A glycine set within a helix, leaving a stretch of surface with no side chain, is the most distinctive residue of this site on 5-carboxymethyl-2-hydroxymuconate isomerase from Psychrosphaera. The binder is a nanobody. All structures here are computer models, and every effect on binding is predicted from them rather than measured.

Target sequence: MPHCIIEHSENFNKNIDELISSVFTGAAASELFNENDIKTRTLSYANYQVGKTKSPFIHIAAKILSGRTDEQKAKLSGSILLQMKKLDLGDYILTIEVIDIHRESHAGN

Starting binder: EVQLVESGGGLVQAGGSLRLSCVASGIDVSDIFLAWYRQPPGNERDWVATIIYSFKFYADSVKGRFTVSRDNAKNTLYLQMNSLEPEDTATYYCWDIKRDIWGQGTLVTVSS

Predicted structure:
């Protein structure tokens, strides 16, 4: 049940379709999930700071059920990173994290 | 500081094999998410293969012919290229995905 949340500076509002497509493709390429279970969405930020600057940024949180190994998590973040780096978006700060969803309390279908 | 140096390129006949090396310095290859890219003459760089820990990924055009591997003792990553075709002619680059560091490239020429 992976949730891929793409937080980004508003300058990327014109790139939403390619951001969603790239993150979905990266998560699917990890081969950890059924493709139909991958949920990808964005949040745009007009007001932000990176250090003392307003550098463009994209931060991706991939939330997945707990129990995956460090190597499987690196496969996920690395596959997403590869897809993001194929985009020509200019200079920006890119970060990706993998976050465990507590399996025993998770509810849904 | 952190550097990647490719080697092993050269001229080879179609059907032949080459092994490219990517020697890392300033960083342990066990921590590298590495991609191989190639740039055919007059064209853009194309993705070839990626290795992330034990996981390996290949472009459809090279599956079954190319193999990527890691030798931690030699701090080196390899691209084994078999059954080479003229379309494989390109400058091959290794790329540290996490650090956005590229090697200088090594030329592979496949003649018919």
């Amino acid at each position: 049940m992976p949730h891929c949340i793409i937080e980004h500076s508003e300058n990327f509002n014109k790139n939403i379709d390619e951001l969603i497509s790239s993150v979905f493709t990266g998560a699917a390429a990890s081969e950890l999930f059924n493709e139909n279970d991958i949920k990808t969405r964005t949040l745009s930020y007009a007001n932000y700071q990176v250090g003392k600057t307003k550098s463009p940024f994209i931060h991706i949180a991939a939330k997945i059920l707990s129990g995956r190994t460090d190597e499987q998590k690196a496969k996920l973040s690395g596959s997403i990173l590869l897809q993001m780096k194929k985009l020509d978006l200019g200079d920006y700060i890119l970060t990706i994290e993998v976050i465990d969803i507590h399996r025993e309390s998770h509810a849904g279908n | 500081e952190v550097q990647l140096v490719e080697s092993g390129g050269g001229l080879v006949q179609a059907g032949g094999s080459l092994r490219l090396s990517c020697v890392a310095s300033g960083i342990d290859v066990s921590d590298i998410f590495l991609a191989w890219y190639r740039q055919p003459p007059g064209n853009e760089r194309d993705w070839v293969a990626t290795i992330i820990y034990s996981f390996k990924f290949y472009a459809d055009s090279v599956k079954g012919r190319f193999t990527v591997s890691r030798d931690n003792a030699k701090n080196t990553l390899y691209l084994q290229m078999n059954s080479l075709e003229p379309e494989d002619t390109a400058t091959y680059y290794c790329w540290d995905i996490k650090r956005d560091i590229w090697g200088q490239g090594t030329l592979v020429t496949v003649s018919s």

## Design 1: positions 52 and 54

The starting binder, which has no reliable pose on the target, receives I to F at position 52 and S to G at position 54, both in CDR2. Predicted affinity is lower. The pose remains uncertain, so contacts cannot explain the loss.

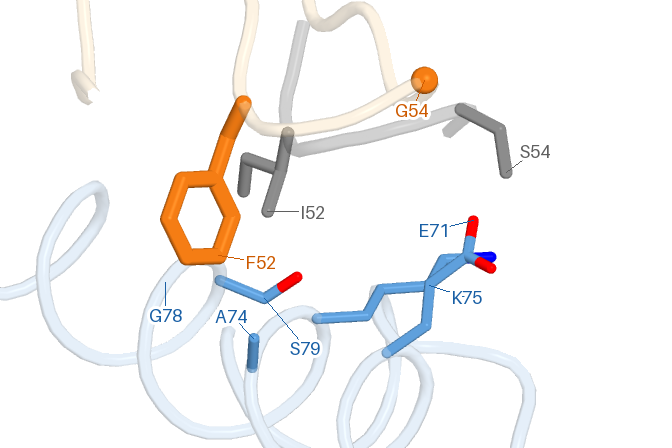
I to F at position 52 and S to G at position 54, with old side chains gray, new ones orange and target E71, A74, K75, G78 and S79 blue. The close-ups each come from a single predicted structure, whose polar contacts are dashed; a bond that most other predictions lack is treated as absent in the text.

## Design 2: positions 53 and 57

Two CDR2 aromatics without established contacts change: Y to I at position 53 and F to W at position 57. Predicted affinity is about the same. The binder still cannot be placed, and the starting sequence remains the current lead.

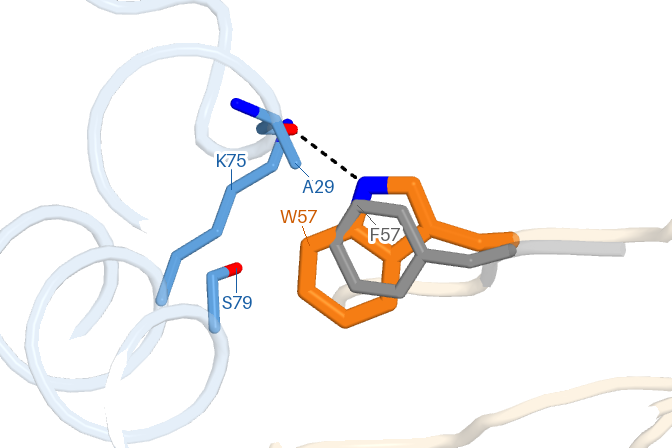
F to W at position 57, with target A29, K75 and S79.

## Design 3: position 55

F to E at position 55 puts an acid in place of a CDR2 ring whose partners are undefined. The edit is computed to be unfavorable. Without a dependable pose, the cause is unclear.

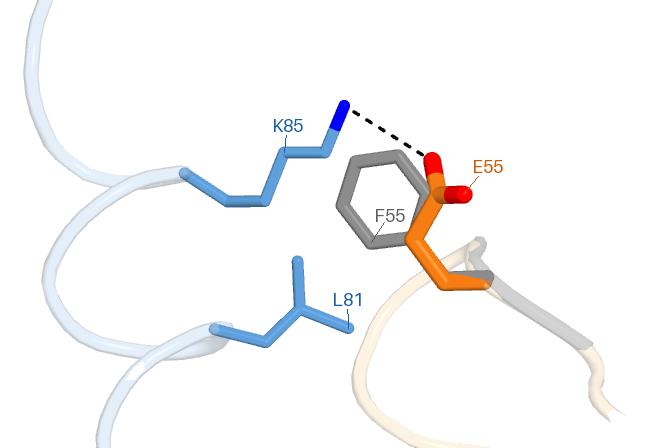
F to E at position 55 near target L81 and K85, with the old binder laid onto the new pose.

## Design 4: positions 33 and 97

The unplaced starting binder takes F to W at position 33 in CDR1 and I to L at position 97 in CDR3. The pair is predicted to boost binding, and this design becomes the current lead. A defined pose emerges: W33 lies against target A74, S77, G78 and L81, while L97 meets target L81 and L82. A flat ring plausibly suits the space over the glycine, and leucine the hydrophobic patch beside it, but this design does not separate their contributions.

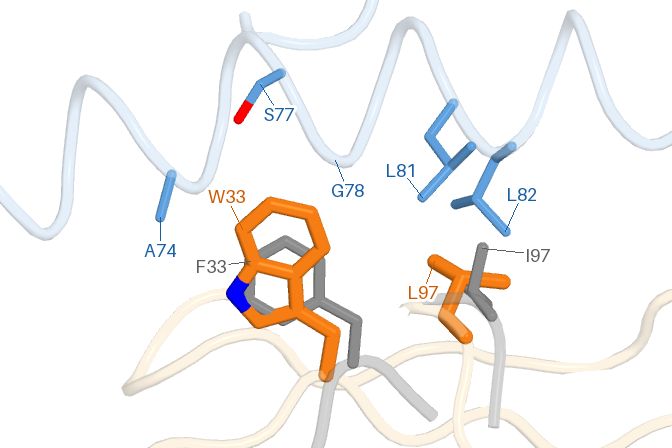
F to W at position 33 and I to L at position 97, with target A74, S77, G78, L81 and L82.

## Design 5: position 53

Y to S at position 53 removes a ring resting on target E71 and A74. Predicted affinity is essentially unchanged, and the tyrosine stays. S53 touches and hydrogen-bonds to target E71, as binder S54 also gains a hydrogen bond to it. These polar contacts may offset the lost packing.

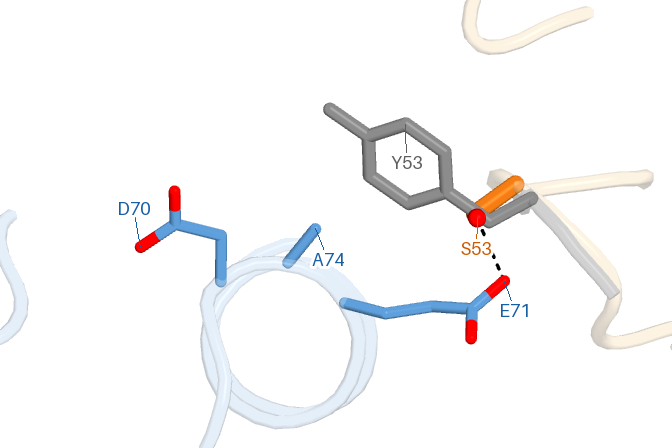
Y to S at position 53, with target D70, E71 and A74.

## Design 6: position 33

W to F at position 33 restores the original ring where tryptophan covers target A74, S77, G78 and L81. The edit is computed to be neutral, and the current lead keeps W33. F33 reaches only target A74 and G78, which apparently suffices. This points to L97 as the main source of the gain in design 4.

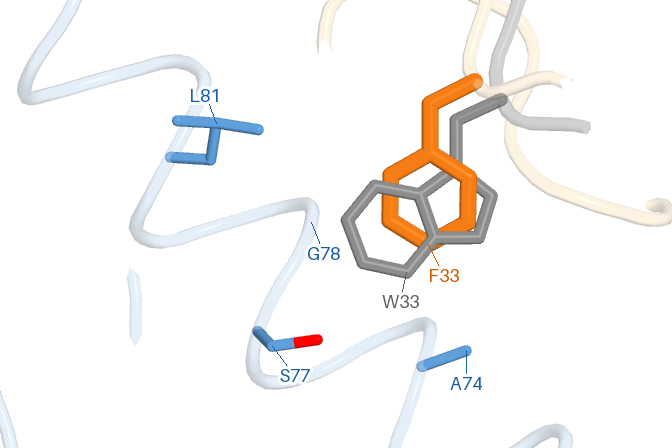
W to F at position 33, with target A74, S77, G78 and L81.

## Design 7: position 50

T to D at position 50 adds a charge to a CDR2 residue that grazes target L82. This is predicted to diminish binding. The pose becomes uncertain, possibly because a carboxylate is costly to bury beside leucine.

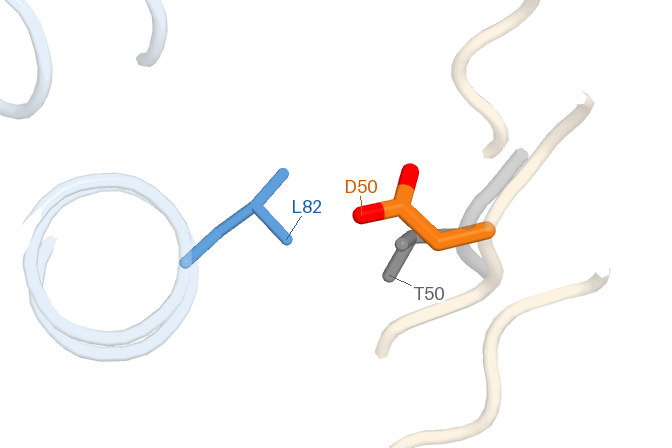
T to D at position 50, with target L82.

## Design 8: positions 55 and 100

The edits are F to W at position 55, which contacts target E71 and K75, and D to I at position 100, a CDR3 residue just within reach of target K85. Predicted affinity is much lower, and no reliable pose remains. Extra bulk at 55 or loss of the acid near the lysine could be responsible.

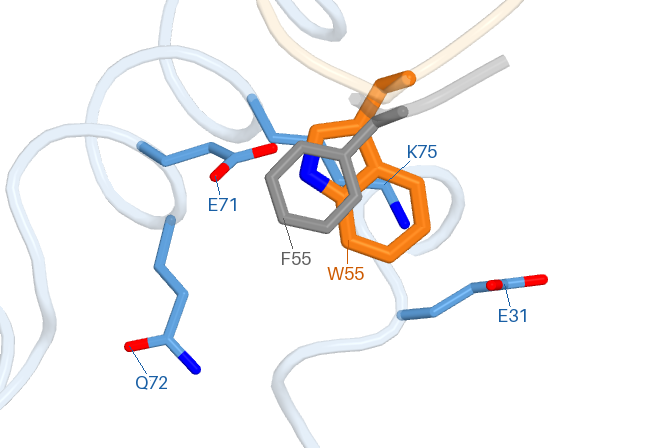
F to W at position 55, with target E31, E71, Q72 and K75.

## Design 9: position 57

F to M at position 57 exchanges a ring lying against target K75 for a flexible, nonpolar chain. Predicted affinity is higher, and M57 joins the current lead. It contacts target L82, while binder S54 gains hydrogen bonds to target E71 and binder W33 loses target L81. Methionine may adapt better to the leucine surface, although the shifts elsewhere could also contribute.

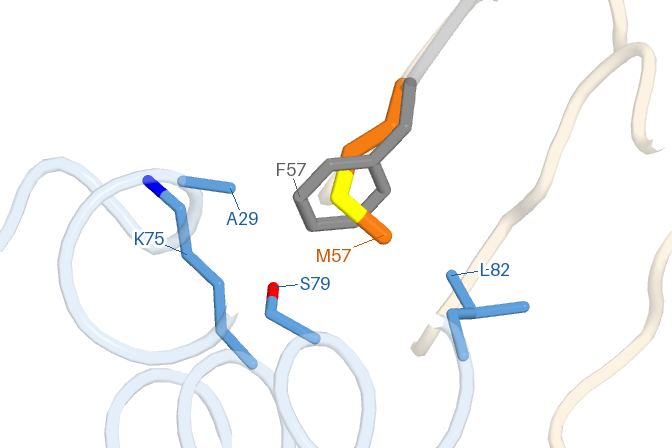
F to M at position 57, with target A29, K75, S79 and L82.

## Design 10: position 33

W to T at position 33 shrinks the side chain covering target A74 and G78. The edit is computed to be unfavorable. T33 makes no lasting contact with the target. Since phenylalanine is tolerated in design 6, this position probably needs a ring's reach more than tryptophan itself.

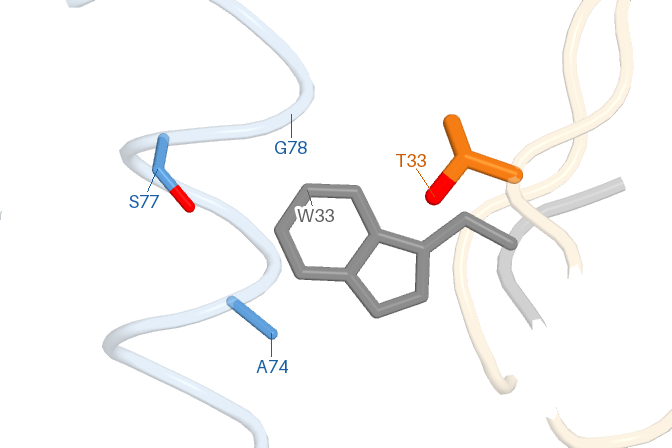
W to T at position 33, with target A74, S77 and G78.

## Design 11: positions 53 and 100

Y to K at position 53 replaces the ring on target E71 and A74, and D to R at position 100 reverses a charge now in a salt bridge with target K85. Together they are predicted to diminish binding sharply. The binder loses its defined placement. Repulsion between R100 and the target lysine is plausible, but K53 may share the blame.

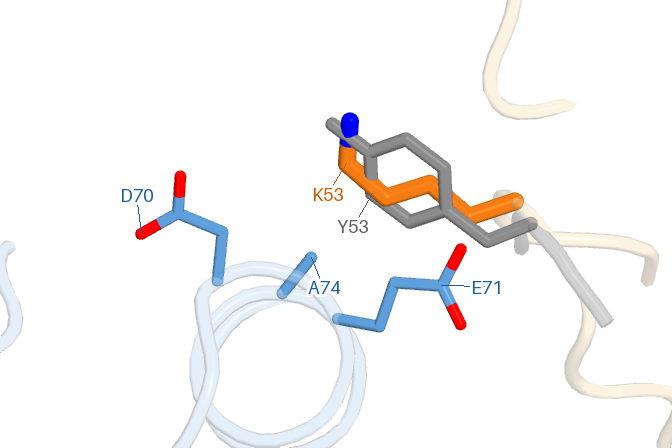
Y to K at position 53, with target D70, E71 and A74.

## Design 12: positions 52 and 97

This design combines I to Y at position 52, over target A74 and G78, with L to V at position 97, against target L81 and L82. The combination is computed to be strongly unfavorable, and the pose is unresolved. Tyrosine may crowd the helix, or valine may fall short of the leucines.

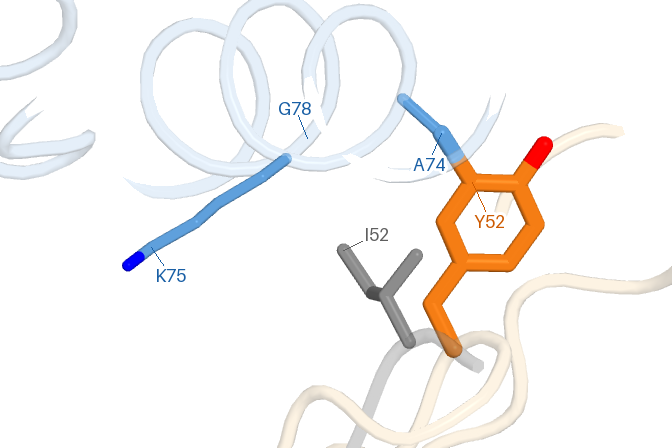
I to Y at position 52, with target A74, K75 and G78.

## Design 13: positions 52 and 53

I to V at position 52 trims the residue on target A74 and G78, while Y to W at position 53 enlarges the ring on target E71 and A74. Predicted affinity is lower. V52 retains only target A74, and W53 extends to target D70 as well. The added contact may not compensate for the one lost at the glycine.

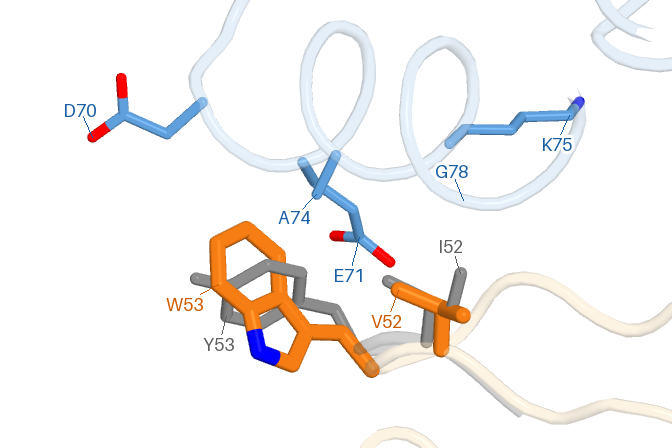
I to V at position 52 and Y to W at position 53, with target D70, E71, A74, K75 and G78.

## Design 14: positions 54 and 97

S to G at position 54 alters a hydrogen-bonding partner of target E71, and L to P at position 97 replaces the residue on target L81 and L82. Predicted affinity is far lower, with no trustworthy pose. Both edits remove side-chain atoms and change backbone preferences, so either could disturb its loop.

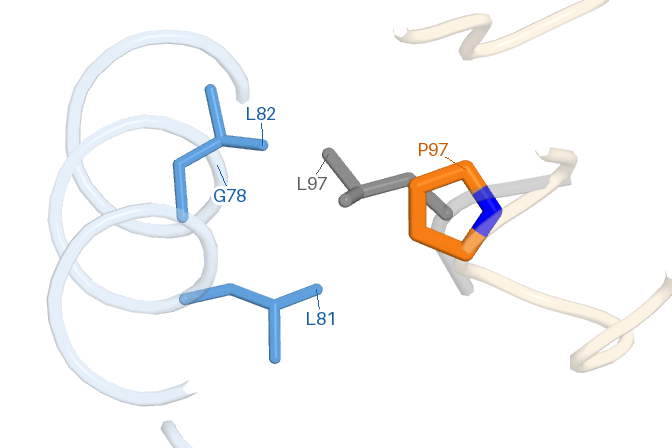
L to P at position 97, with target G78, L81 and L82.

## Design 15: positions 29 and 55

V to I at position 29, a CDR1 residue without stable target contact, accompanies F to H at position 55, which touches target K75. The pair is predicted to leave binding about the same and is not retained. I29 stays unengaged, while H55 keeps the lysine contact and hydrogen-bonds to the backbone of target A29. Binder W33 regains target L81 as binder T50 loses target L82, so gains and losses may cancel.

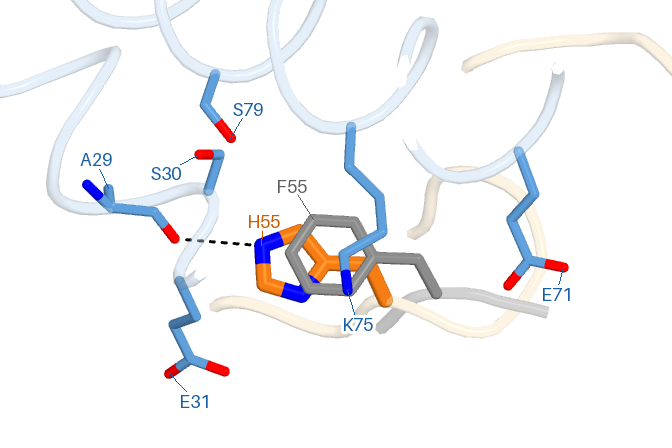
F to H at position 55, with target A29, S30, E31 and K75.

## Design 16: positions 54 and 55

S to D at position 54 replaces the serine hydrogen-bonded to target E71, and F to L at position 55 replaces the ring on target K75. The pair is predicted to boost binding greatly, and both enter the current lead. D54 forms a salt bridge with target K75, despite lying near the like charge of target E71, and L55 fits against target S30, E31 and K75. Elsewhere, binder I52 trades target A74 for K75, binder W33 regains target L81, and binder L97 adds target K85. Charge pairing and a closer fit probably outweigh the repulsion, though neither edit can be credited alone.

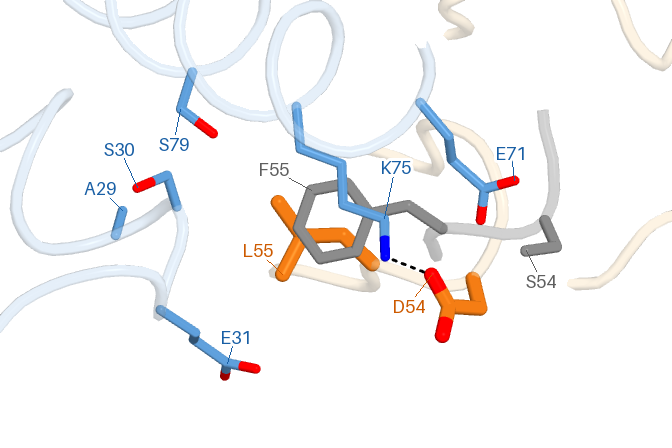
S to D at position 54 and F to L at position 55, with target S30, E31, E71 and K75.

## Design 17: position 31

D to K at position 31 reverses a CDR1 charge that has no persistent target partner. The edit is computed to be neutral and is not kept. K31 also finds no partner, which likely explains the result.

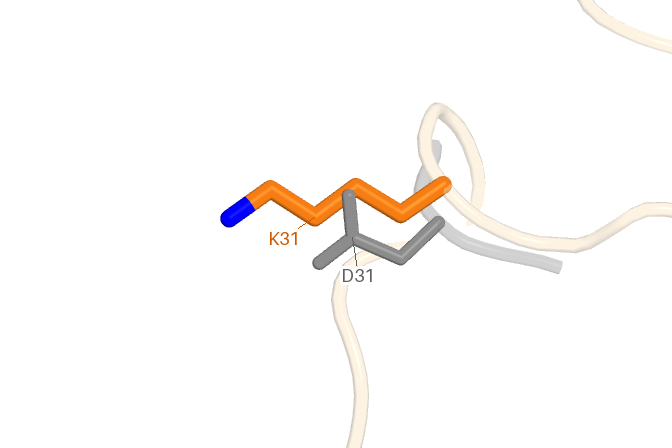
D to K at position 31, with no target residue close enough to draw.

## What the predictions favor

Design 16 is the best overall, with a confidently modelled interface and much higher predicted affinity than the start. It carries the new residues W33, D54, L55, M57 and L97.

Final binder: EVQLVESGGGLVQAGGSLRLSCVASGIDVSDIWLAWYRQPPGNERDWVATIIYDLKMYADSVKGRFTVSRDNAKNTLYLQMNSLEPEDTATYYCWDLKRDIWGQGTLVTVSS

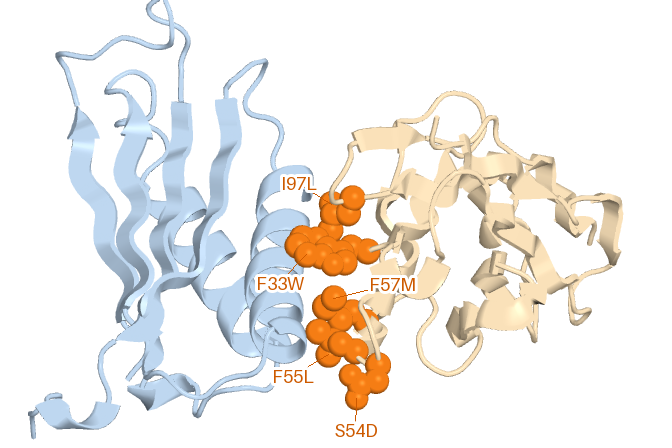
The final complex, with the target pale blue, the binder pale orange and side chains that differ from the start as orange spheres.

The predictions favor nonpolar cover for the target helix around G78, from an aromatic ring at binder position 33 and isoleucine at 52. Beside it, target L81 and L82 suit leucine at binder position 97, with methionine at 57 also meeting L82. Binder T50 and framework W47 add to that patch, and binder W95 rests on target K85. Around target K75, the favored combination is aspartate at binder position 54 with leucine at 55. Binder position 53 accepts either tyrosine or a hydrogen-bonding serine.

The predictions disfavor a short side chain such as threonine at binder position 33 and an acid at 50 or, in the starting binder, at 55. With less certainty, because the edits come in pairs, they also argue against resizing binder I52, shortening binder L97 or removing the acid at binder position 100.